Client: The target is adenosylcobinamide kinase from Niallia.

Its sequence is: MHFITGGSLHGKKSWALTFAKEQGFVNGKVIRLFDAKKIDIESDKEQSTDFYIMEGLEWMIKHRLQEESLEQTIVYMKTFVEELLQWERIEKNRCVFLIGSDITKGIVPIDKEDRMWRDATGLIFQQIVKKADRVDVIWYGLNERLK

The starting minibinder is: MPSFRERFGEAAEEFLEEFGLSEVQRLFFLVKARRILRILLKQAGDDAPMDKARRSLRMAAEEAAREPDSMGEEVRAYAASQ

The two are predicted to dock like this:
């Protein structure tokens, strides 16, 4: 799993697509996590998909927090990440590029919901960093490798 | 013959003029541009690609042009912490 973070609109998806091609991945799909009610990667069994770009992780977290508790959101996100890792391990030449914007920088929000969103996102991103094989931060289209 | 640092500096000045940045917006841009320079030098040294540098500088200049002048104290504090 390759986790990619950084500022909103810093070109994280474009960088990930270019990087995946440079690594030799051929058949990819882009999934927008904030639009998806259910993520179905098992339907690709016959399609030889070798990578996914999954973007908007912070918005997926926000939507879950609107429907359920912080604890329930954390458990859901852990299960989601584990499902992605299992898909990768079925074959050697698979990678999920998981993209989330860093919303923990800047002025602390006054709204309690936005503070909880920042805290939840920070906690979940820390757990993803531990499980990911590689972590990059994108700064105006440029990567800095963290892991 | 100019070094990457010299070419980068020239490109940064071109974007300052192109976007007509205020004093505050210029500080915001230059702080961001400084990190762009460090990243590119670390990755490729003097062989760093100017097309990539220009794309990143444009992104930072566009962002800086949206910063309101009323944010001046916050921008100066951020710049001092870098």
């Amino acid at each position: 799993m390759h986790f990619i973070t950084g500022g909103s609109l810093h070109g994280k998806k474009s960088w990930a697509l270019t990087f995946a091609k440079e690594q030799g991945f051929v058949n990819g799909k882009v999934i927008r996590l904030f639009d998806a009610k259910k993520i179905d990667i098992e339907s690709d069994k016959e399609q030889s998909t070798d990578f996914y770009i999954m973007e908007g992780l912070e918005w997926m977290i926000k939507h879950r927090l609107q429907e359920e508790s912080l604890e329930q959101t954390i458990v859901y996100m852990k299960t989601f990440v584990e499902e992605l890792l299992q898909w990768e391990r079925i074959e050697k030449n698979r990678c999920v590029f998981l993209i989330g914007s860093d919303i923990t920088k800047g002025i602390v929000p006054i709204d309690k919901e936005d503070r909880m969103w920042r805290d939840a996102t920070g906690l979940i991103f820390q757990q993803i960093v531990k499980k990911a094989d590689r972590v990059d931060v994108i700064w105006y289209g440029l990567n800095e490798r963290l892991k | 013959m100019p070094s990457f640092r010299e070419r980068f500096g020239e490109a940064a000045e071109e974007f300052l003029e192109e976007f007509g940045l205020s004093e505050v917006q210029r500080l915001f841009f230059l702080v961001k541009a400084r990190r762009i320079l460090r990243i590119l030098l670390k990755q490729a040294g003097d062989d760093a690609p100017m097309d990539k540098a220009r794309r990143s500088l444009r992104m930072a200049a566009e962002e800086a042009a949206r910063e309101p002048d009323s944010m001046g104290e916050e921008v100066r504090a951020y710049a001092a912490s870098q």

Consultant: Every structure and binding outcome here is predicted, and none is measured.

Client: How does M59R, in the binder's third helix, fare?

Consultant: Computed binding goes down sharply. The binder's Met59 rests against the target's His10 and Tyr140, and with arginine there is no reliable model of the complex. Methionine is a flexible, nonpolar partner for those rings, so a charge may be hard to accommodate beside them. The starting design remains the incumbent, the best so far.

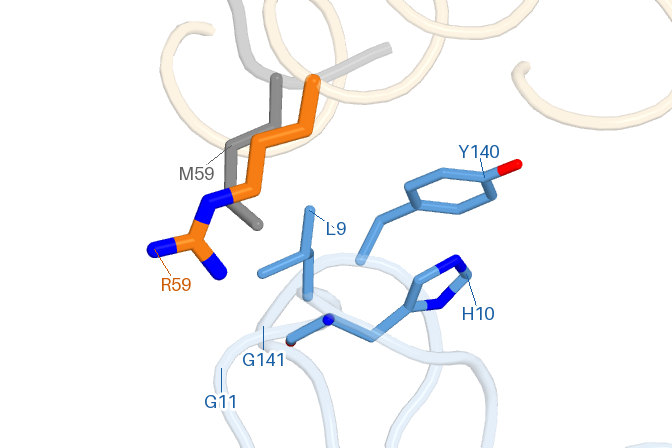
M59R is shown with the old side chain in gray, the new one in orange, and target residues including His10 and Tyr140 in blue. Only one of the repeated predictions is pictured each time, with dashes for its possible hydrogen bonds; the discussion ignores those that don't recur across predictions.

Client: What about R35Y together with I39H, in the second helix?

Consultant: That variant scores far below the incumbent. The binder's Arg35 lies against target Trp139 and forms a salt bridge with Glu144, while its Ile39 touches both of those and target Leu142. The variant cannot be placed with confidence. Tyrosine lacks the charge for the bridge and histidine is more polar than isoleucine, so either swap or both could be responsible.

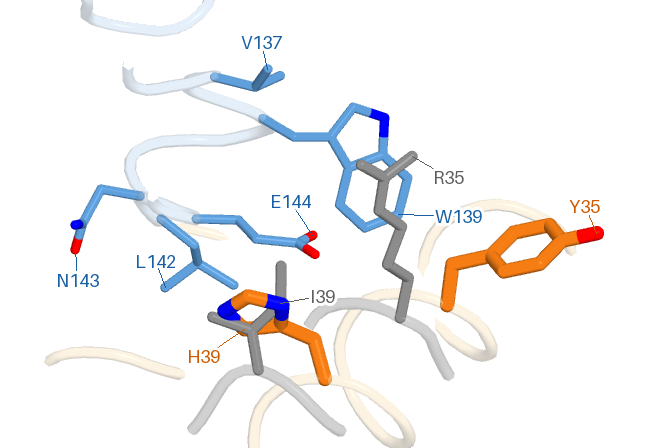
R35Y and I39H are shown near target Trp139, Leu142 and Glu144.

Client: And L40F, in the same helix?

Consultant: It is predicted to be strongly deleterious. The binder's Leu40 meets the target's Leu142, and phenylalanine leaves the docking uncertain. Both side chains are hydrophobic, so the likely difficulty is shape: a broad, rigid ring may not fit where leucine does.

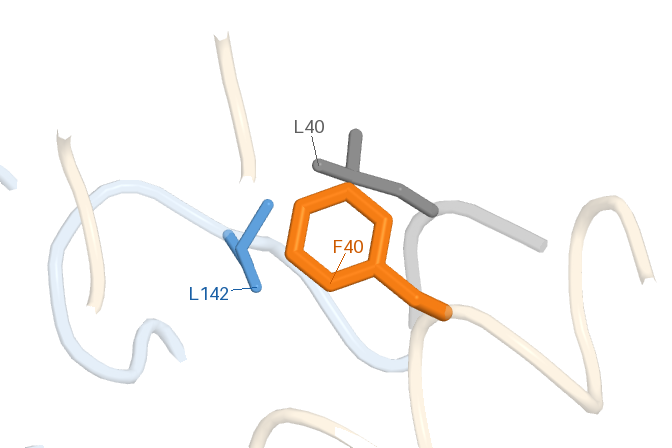
L40F is shown beside target Leu142.

Client: What does S56F do in the third helix?

Consultant: It comes out far behind in the prediction. The binder's Ser56 sits against target Tyr140 and Leu142 and hydrogen bonds to the Tyr140 backbone. No dependable complex emerges with phenylalanine, which has no hydroxyl and is probably too bulky for such a close approach to the target's main chain.

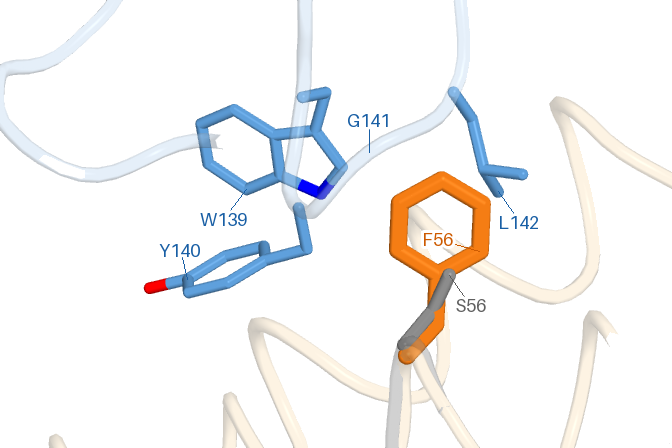
S56F is laid onto the earlier design's pose, with target Trp139, Tyr140, Gly141 and Leu142.

Client: Further along that helix, how about E63M?

Consultant: Computed binding falls a long way. The binder's Glu63 lies alongside target Tyr140 and hydrogen bonds to it, whereas the methionine variant has no trustworthy placement. Methionine offers similar reach but is a poor hydrogen bond acceptor, which suggests that the polar tip matters.

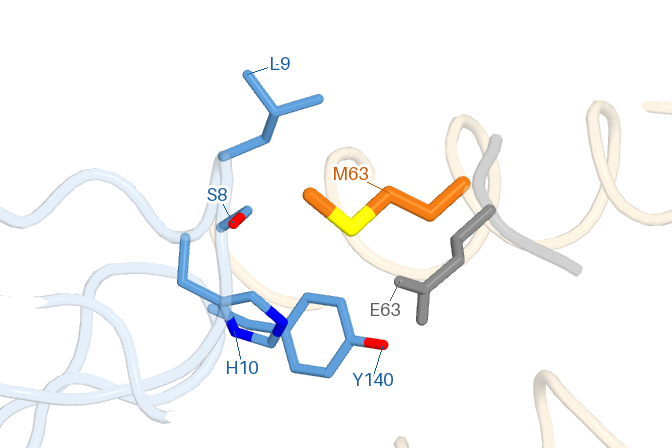
E63M is shown with target Ser8, Leu9, His10 and Tyr140.

Client: What happens with K32P, in the second helix?

Consultant: It scores below the incumbent. The binder's Lys32 touches target Trp139 and Tyr140, and its backbone hydrogen bonds to Trp139. With proline, the model does not settle on a bound arrangement. Proline lacks the amide hydrogen that a helix uses, so it may distort this stretch of the binder.

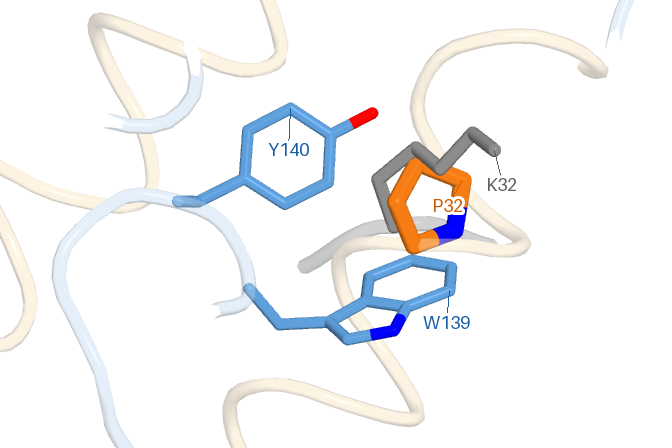
K32P is shown next to target Trp139 and Tyr140.

Client: How does I36V in the second helix do, paired with E67I in the loop after the third?

Consultant: Computed binding goes up, and this variant becomes the incumbent, with both swaps carried forward. The binder's Ile36 touches target Tyr140 and Leu142, while the smaller valine keeps only Tyr140. Neither residue at binder position 67 makes a lasting contact in this comparison.

Elsewhere, the binder's Phe28 and Tyr78 now reach target Ile107 and its Met71 reaches target Pro109, while its Lys32 loses both the hydrogen bond and the packing with Trp139. The binder may be settling differently against the target's Ile107 loop, but neither swap can take the credit alone.

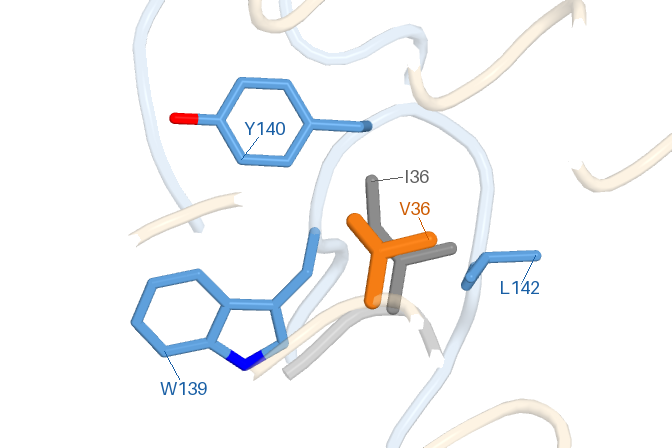
I36V is shown with target Trp139, Tyr140 and Leu142.

Client: On that background, what about E23P, early in the second helix?

Consultant: The swap is predicted to be deleterious. Neither glutamate nor proline at this binder position keeps in touch with the target, so the contacts don't explain it. An effect on the binder's own helix is possible.

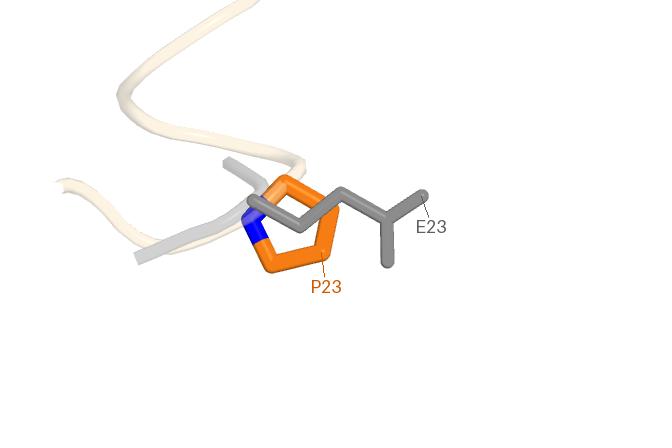
E23P is shown with no target residue near enough to draw.

Client: And F28V, further into that helix?

Consultant: It scores far below the incumbent. Valine still touches target Ile107, as the binder's Phe28 does. However, the binder's Glu63 loses its hydrogen bond and packing with target Tyr140, and its Lys32 picks up a hydrogen bond to that tyrosine. A short, branched side chain may shift the binder enough to disturb contacts some distance away.

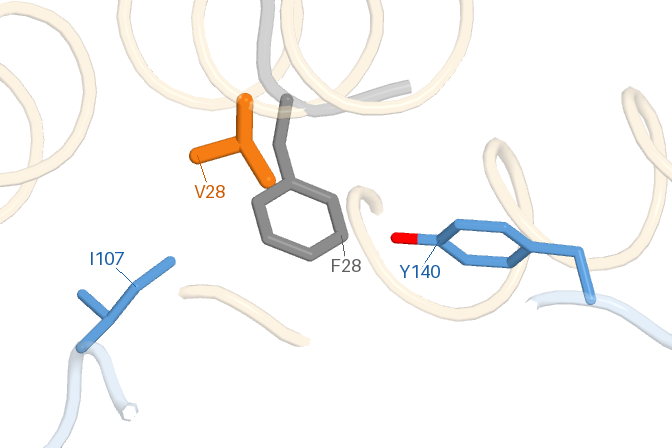
F28V is shown with target Ile107 and Tyr140.

Client: What is the result for A60W, in the third helix?

Consultant: Computed binding drops steeply. The binder's Ala60 puts just a methyl group against target Tyr140, and the tryptophan variant yields no convincing complex. There is probably no room for an indole ring where the target's tyrosine sits.

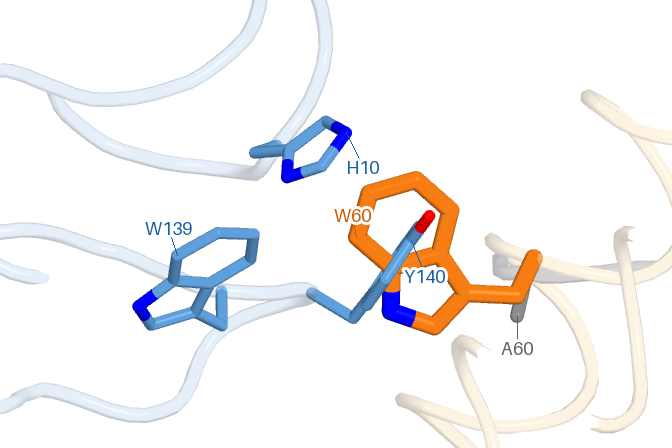
A60W is overlaid on the earlier design's pose, with target His10, Trp139 and Tyr140.

Client: Back at binder position 28, how does F28M compare?

Consultant: It comes out behind the incumbent in the prediction, though by less than valine. Methionine keeps the contact with target Ile107, but the binder's Met71 loses target Pro109. Taken together, the variants suggest that a long hydrophobic chain replaces the phenyl ring better than a short one, and that neither matches its broad surface.

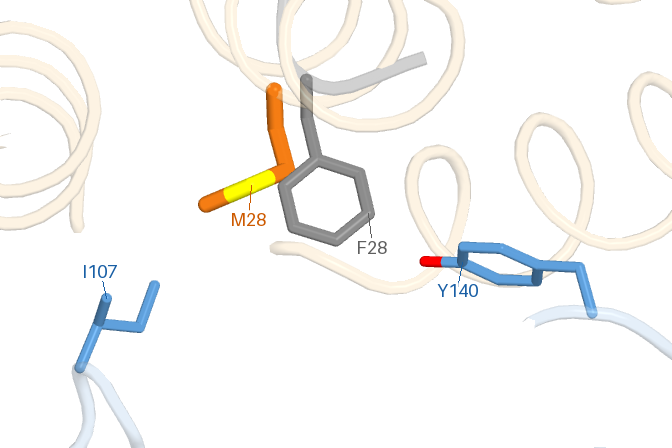
F28M is shown near target Ile107 and Tyr140.

Client: What about I39A, in the second helix?

Consultant: That is predicted to be highly deleterious. The binder's Ile39 spans Trp139, Leu142 and Glu144 on the target's strands, and with alanine the bound position becomes uncertain. A methyl group presumably covers too little of that surface. Since binder Arg35 is unchanged here, position 39 appears to matter on its own.

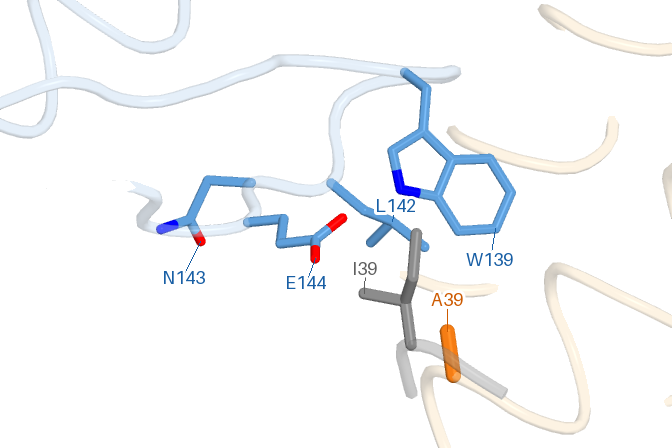
I39A is shown facing target Trp139, Leu142, Asn143 and Glu144.

Client: How do M59Q and E63N fare together in the third helix?

Consultant: The pair scores far below the incumbent. There, the binder's Met59 rests on target His10 and Tyr140, and its Glu63 now hydrogen bonds to both. The variant gives no reliable arrangement to inspect. Glutamine makes a nonpolar contact polar, and asparagine is shorter than glutamate and uncharged. Either could hurt, in keeping with the earlier swaps at these positions, but their effects can't be separated.

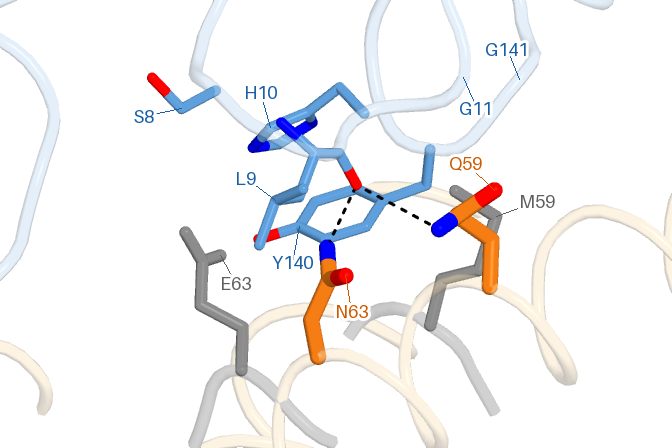
M59Q and E63N are shown with target residues including His10 and Tyr140.

Client: What does Q43H do, near the end of the second helix?

Consultant: It comes out ahead in the prediction, so His43 joins the incumbent. The binder's Gln43 hydrogen bonds to both the backbone and the side chain of target Asn143. Histidine keeps the backbone bond and trades the other for packing against that residue. Its flat, less flexible ring may fit the strand more snugly while still supplying a polar partner.

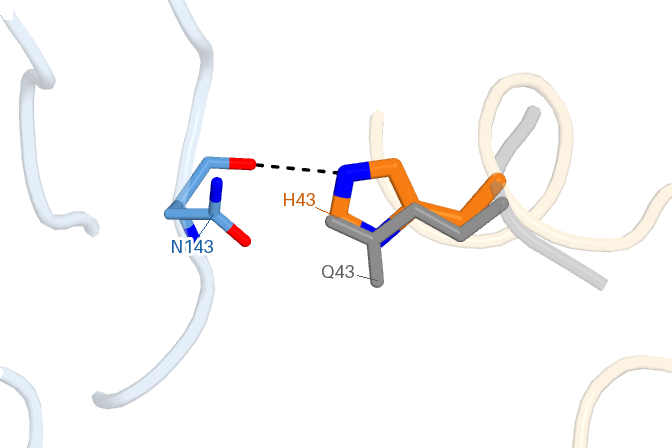
Q43H is shown beside target Asn143.

Client: And R66M at the end of the third helix, with M71A in the following loop?

Consultant: The combination is predicted to be about neutral, and neither swap is kept. The binder's Arg66 only grazes target Leu9, while its Met71 lies across target Ile107, Val108 and Pro109. Neither replacement holds a contact. The Met71 packing may contribute little, or the swaps may offset each other.

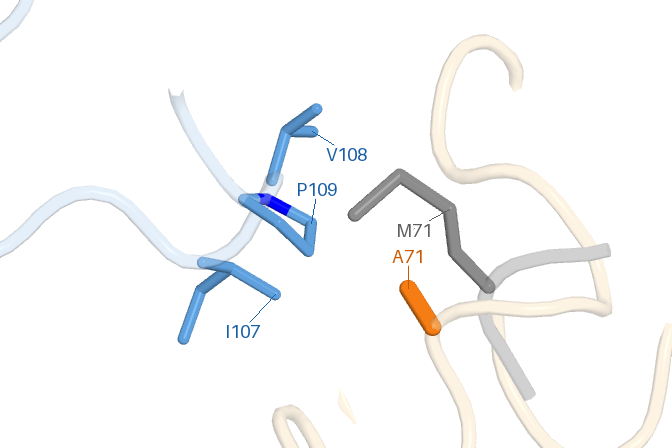
M71A is shown with target Ile107, Val108 and Pro109.

Client: How about K32N, in the second helix?

Consultant: It is predicted to be beneficial and is carried into the incumbent. The binder's Lys32 merely leans on target Tyr140, whereas asparagine both touches it and hydrogen bonds to it. The binder's Val36 also gains contact with target Leu142. A short amide plausibly suits the tyrosine's polar groups and allows a closer fit, without the backbone constraint of proline.

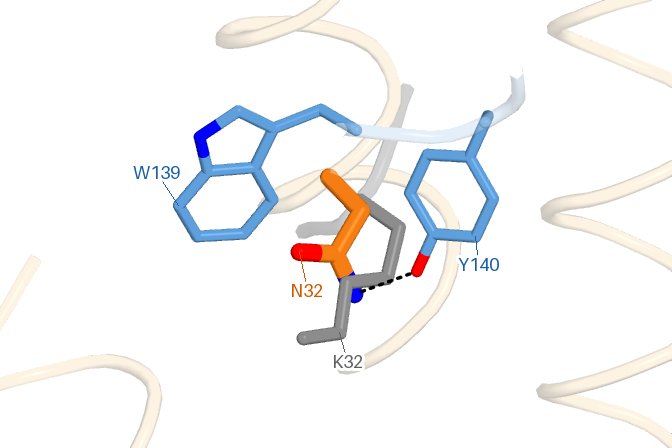
K32N is shown with target Trp139 and Tyr140.

Client: What happens with I39S, in the same helix?

Consultant: Computed binding goes down a great deal. Where the binder's Ile39 covers target Trp139, Leu142 and Glu144, serine hardly reaches Leu142. The binder's Arg35 also loses its salt bridge to Glu144, and its His43 lets go of target Asn143.

New contacts appear, from binder Asn32 and Val36 to target Trp139 and from binder Met59 to target Gly141, but they don't make up the loss. As with alanine, the inference is that hydrophobic bulk here holds this part of the helix against the target's strands.

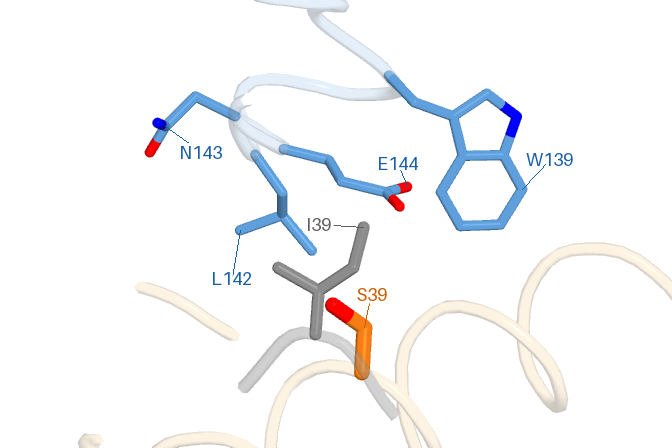
I39S is shown near target Trp139, Leu142, Asn143 and Glu144.

Client: Which design is best overall?

Consultant: The one carrying K32N, I36V, Q43H and E67I. It scores far above the start in the prediction, and its interface is modelled with confidence.

Its sequence is: MPSFRERFGEAAEEFLEEFGLSEVQRLFFLVNARRVLRILLKHAGDDAPMDKARRSLRMAAEEAARIPDSMGEEVRAYAASQ

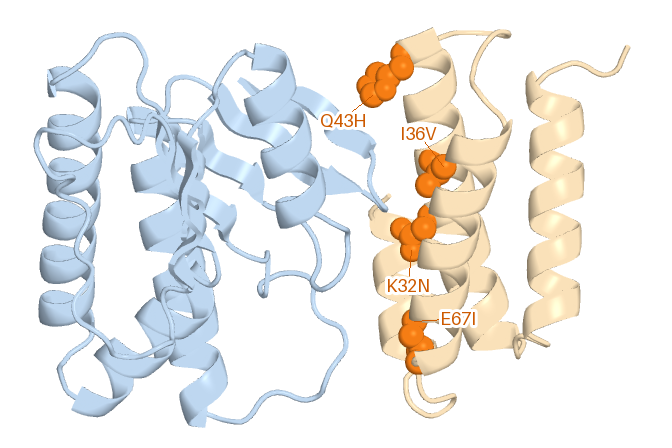
The whole final complex is shown with the target in pale blue, the binder in pale orange, and the side chains that differ from the start as orange spheres.

Client: So what does this target want from a binder?

Consultant: The predictions favor a pair of helices fitted closely around the target's stretch from Trp139 to Glu144. Around target Tyr140, they favor small binder residues at Ser56 and Ala60, hydrogen bonding side chains at Asn32 and Glu63, and nonpolar packing from Met59. The last two also engage target His10.

Around target Leu142, they favor the binder's aliphatic Val36, Ile39 and Leu40, with the clearest case for bulk at Ile39. Beside that patch, binder Arg35 supplies a positive charge for target Glu144, and binder His43 offers a ring and a hydrogen bond to target Asn143.

At target Ile107, the binder's aromatic Phe28 is preferred over valine or methionine. The binder's Ile67, Met71, Glu74 and Val75 also touch that residue in the final model, though their individual worth is not established.

The predictions disfavor large rings at binder positions 40, 56 and 60, small side chains at 39, arginine at 59, methionine at 63, and proline at 23 or 32.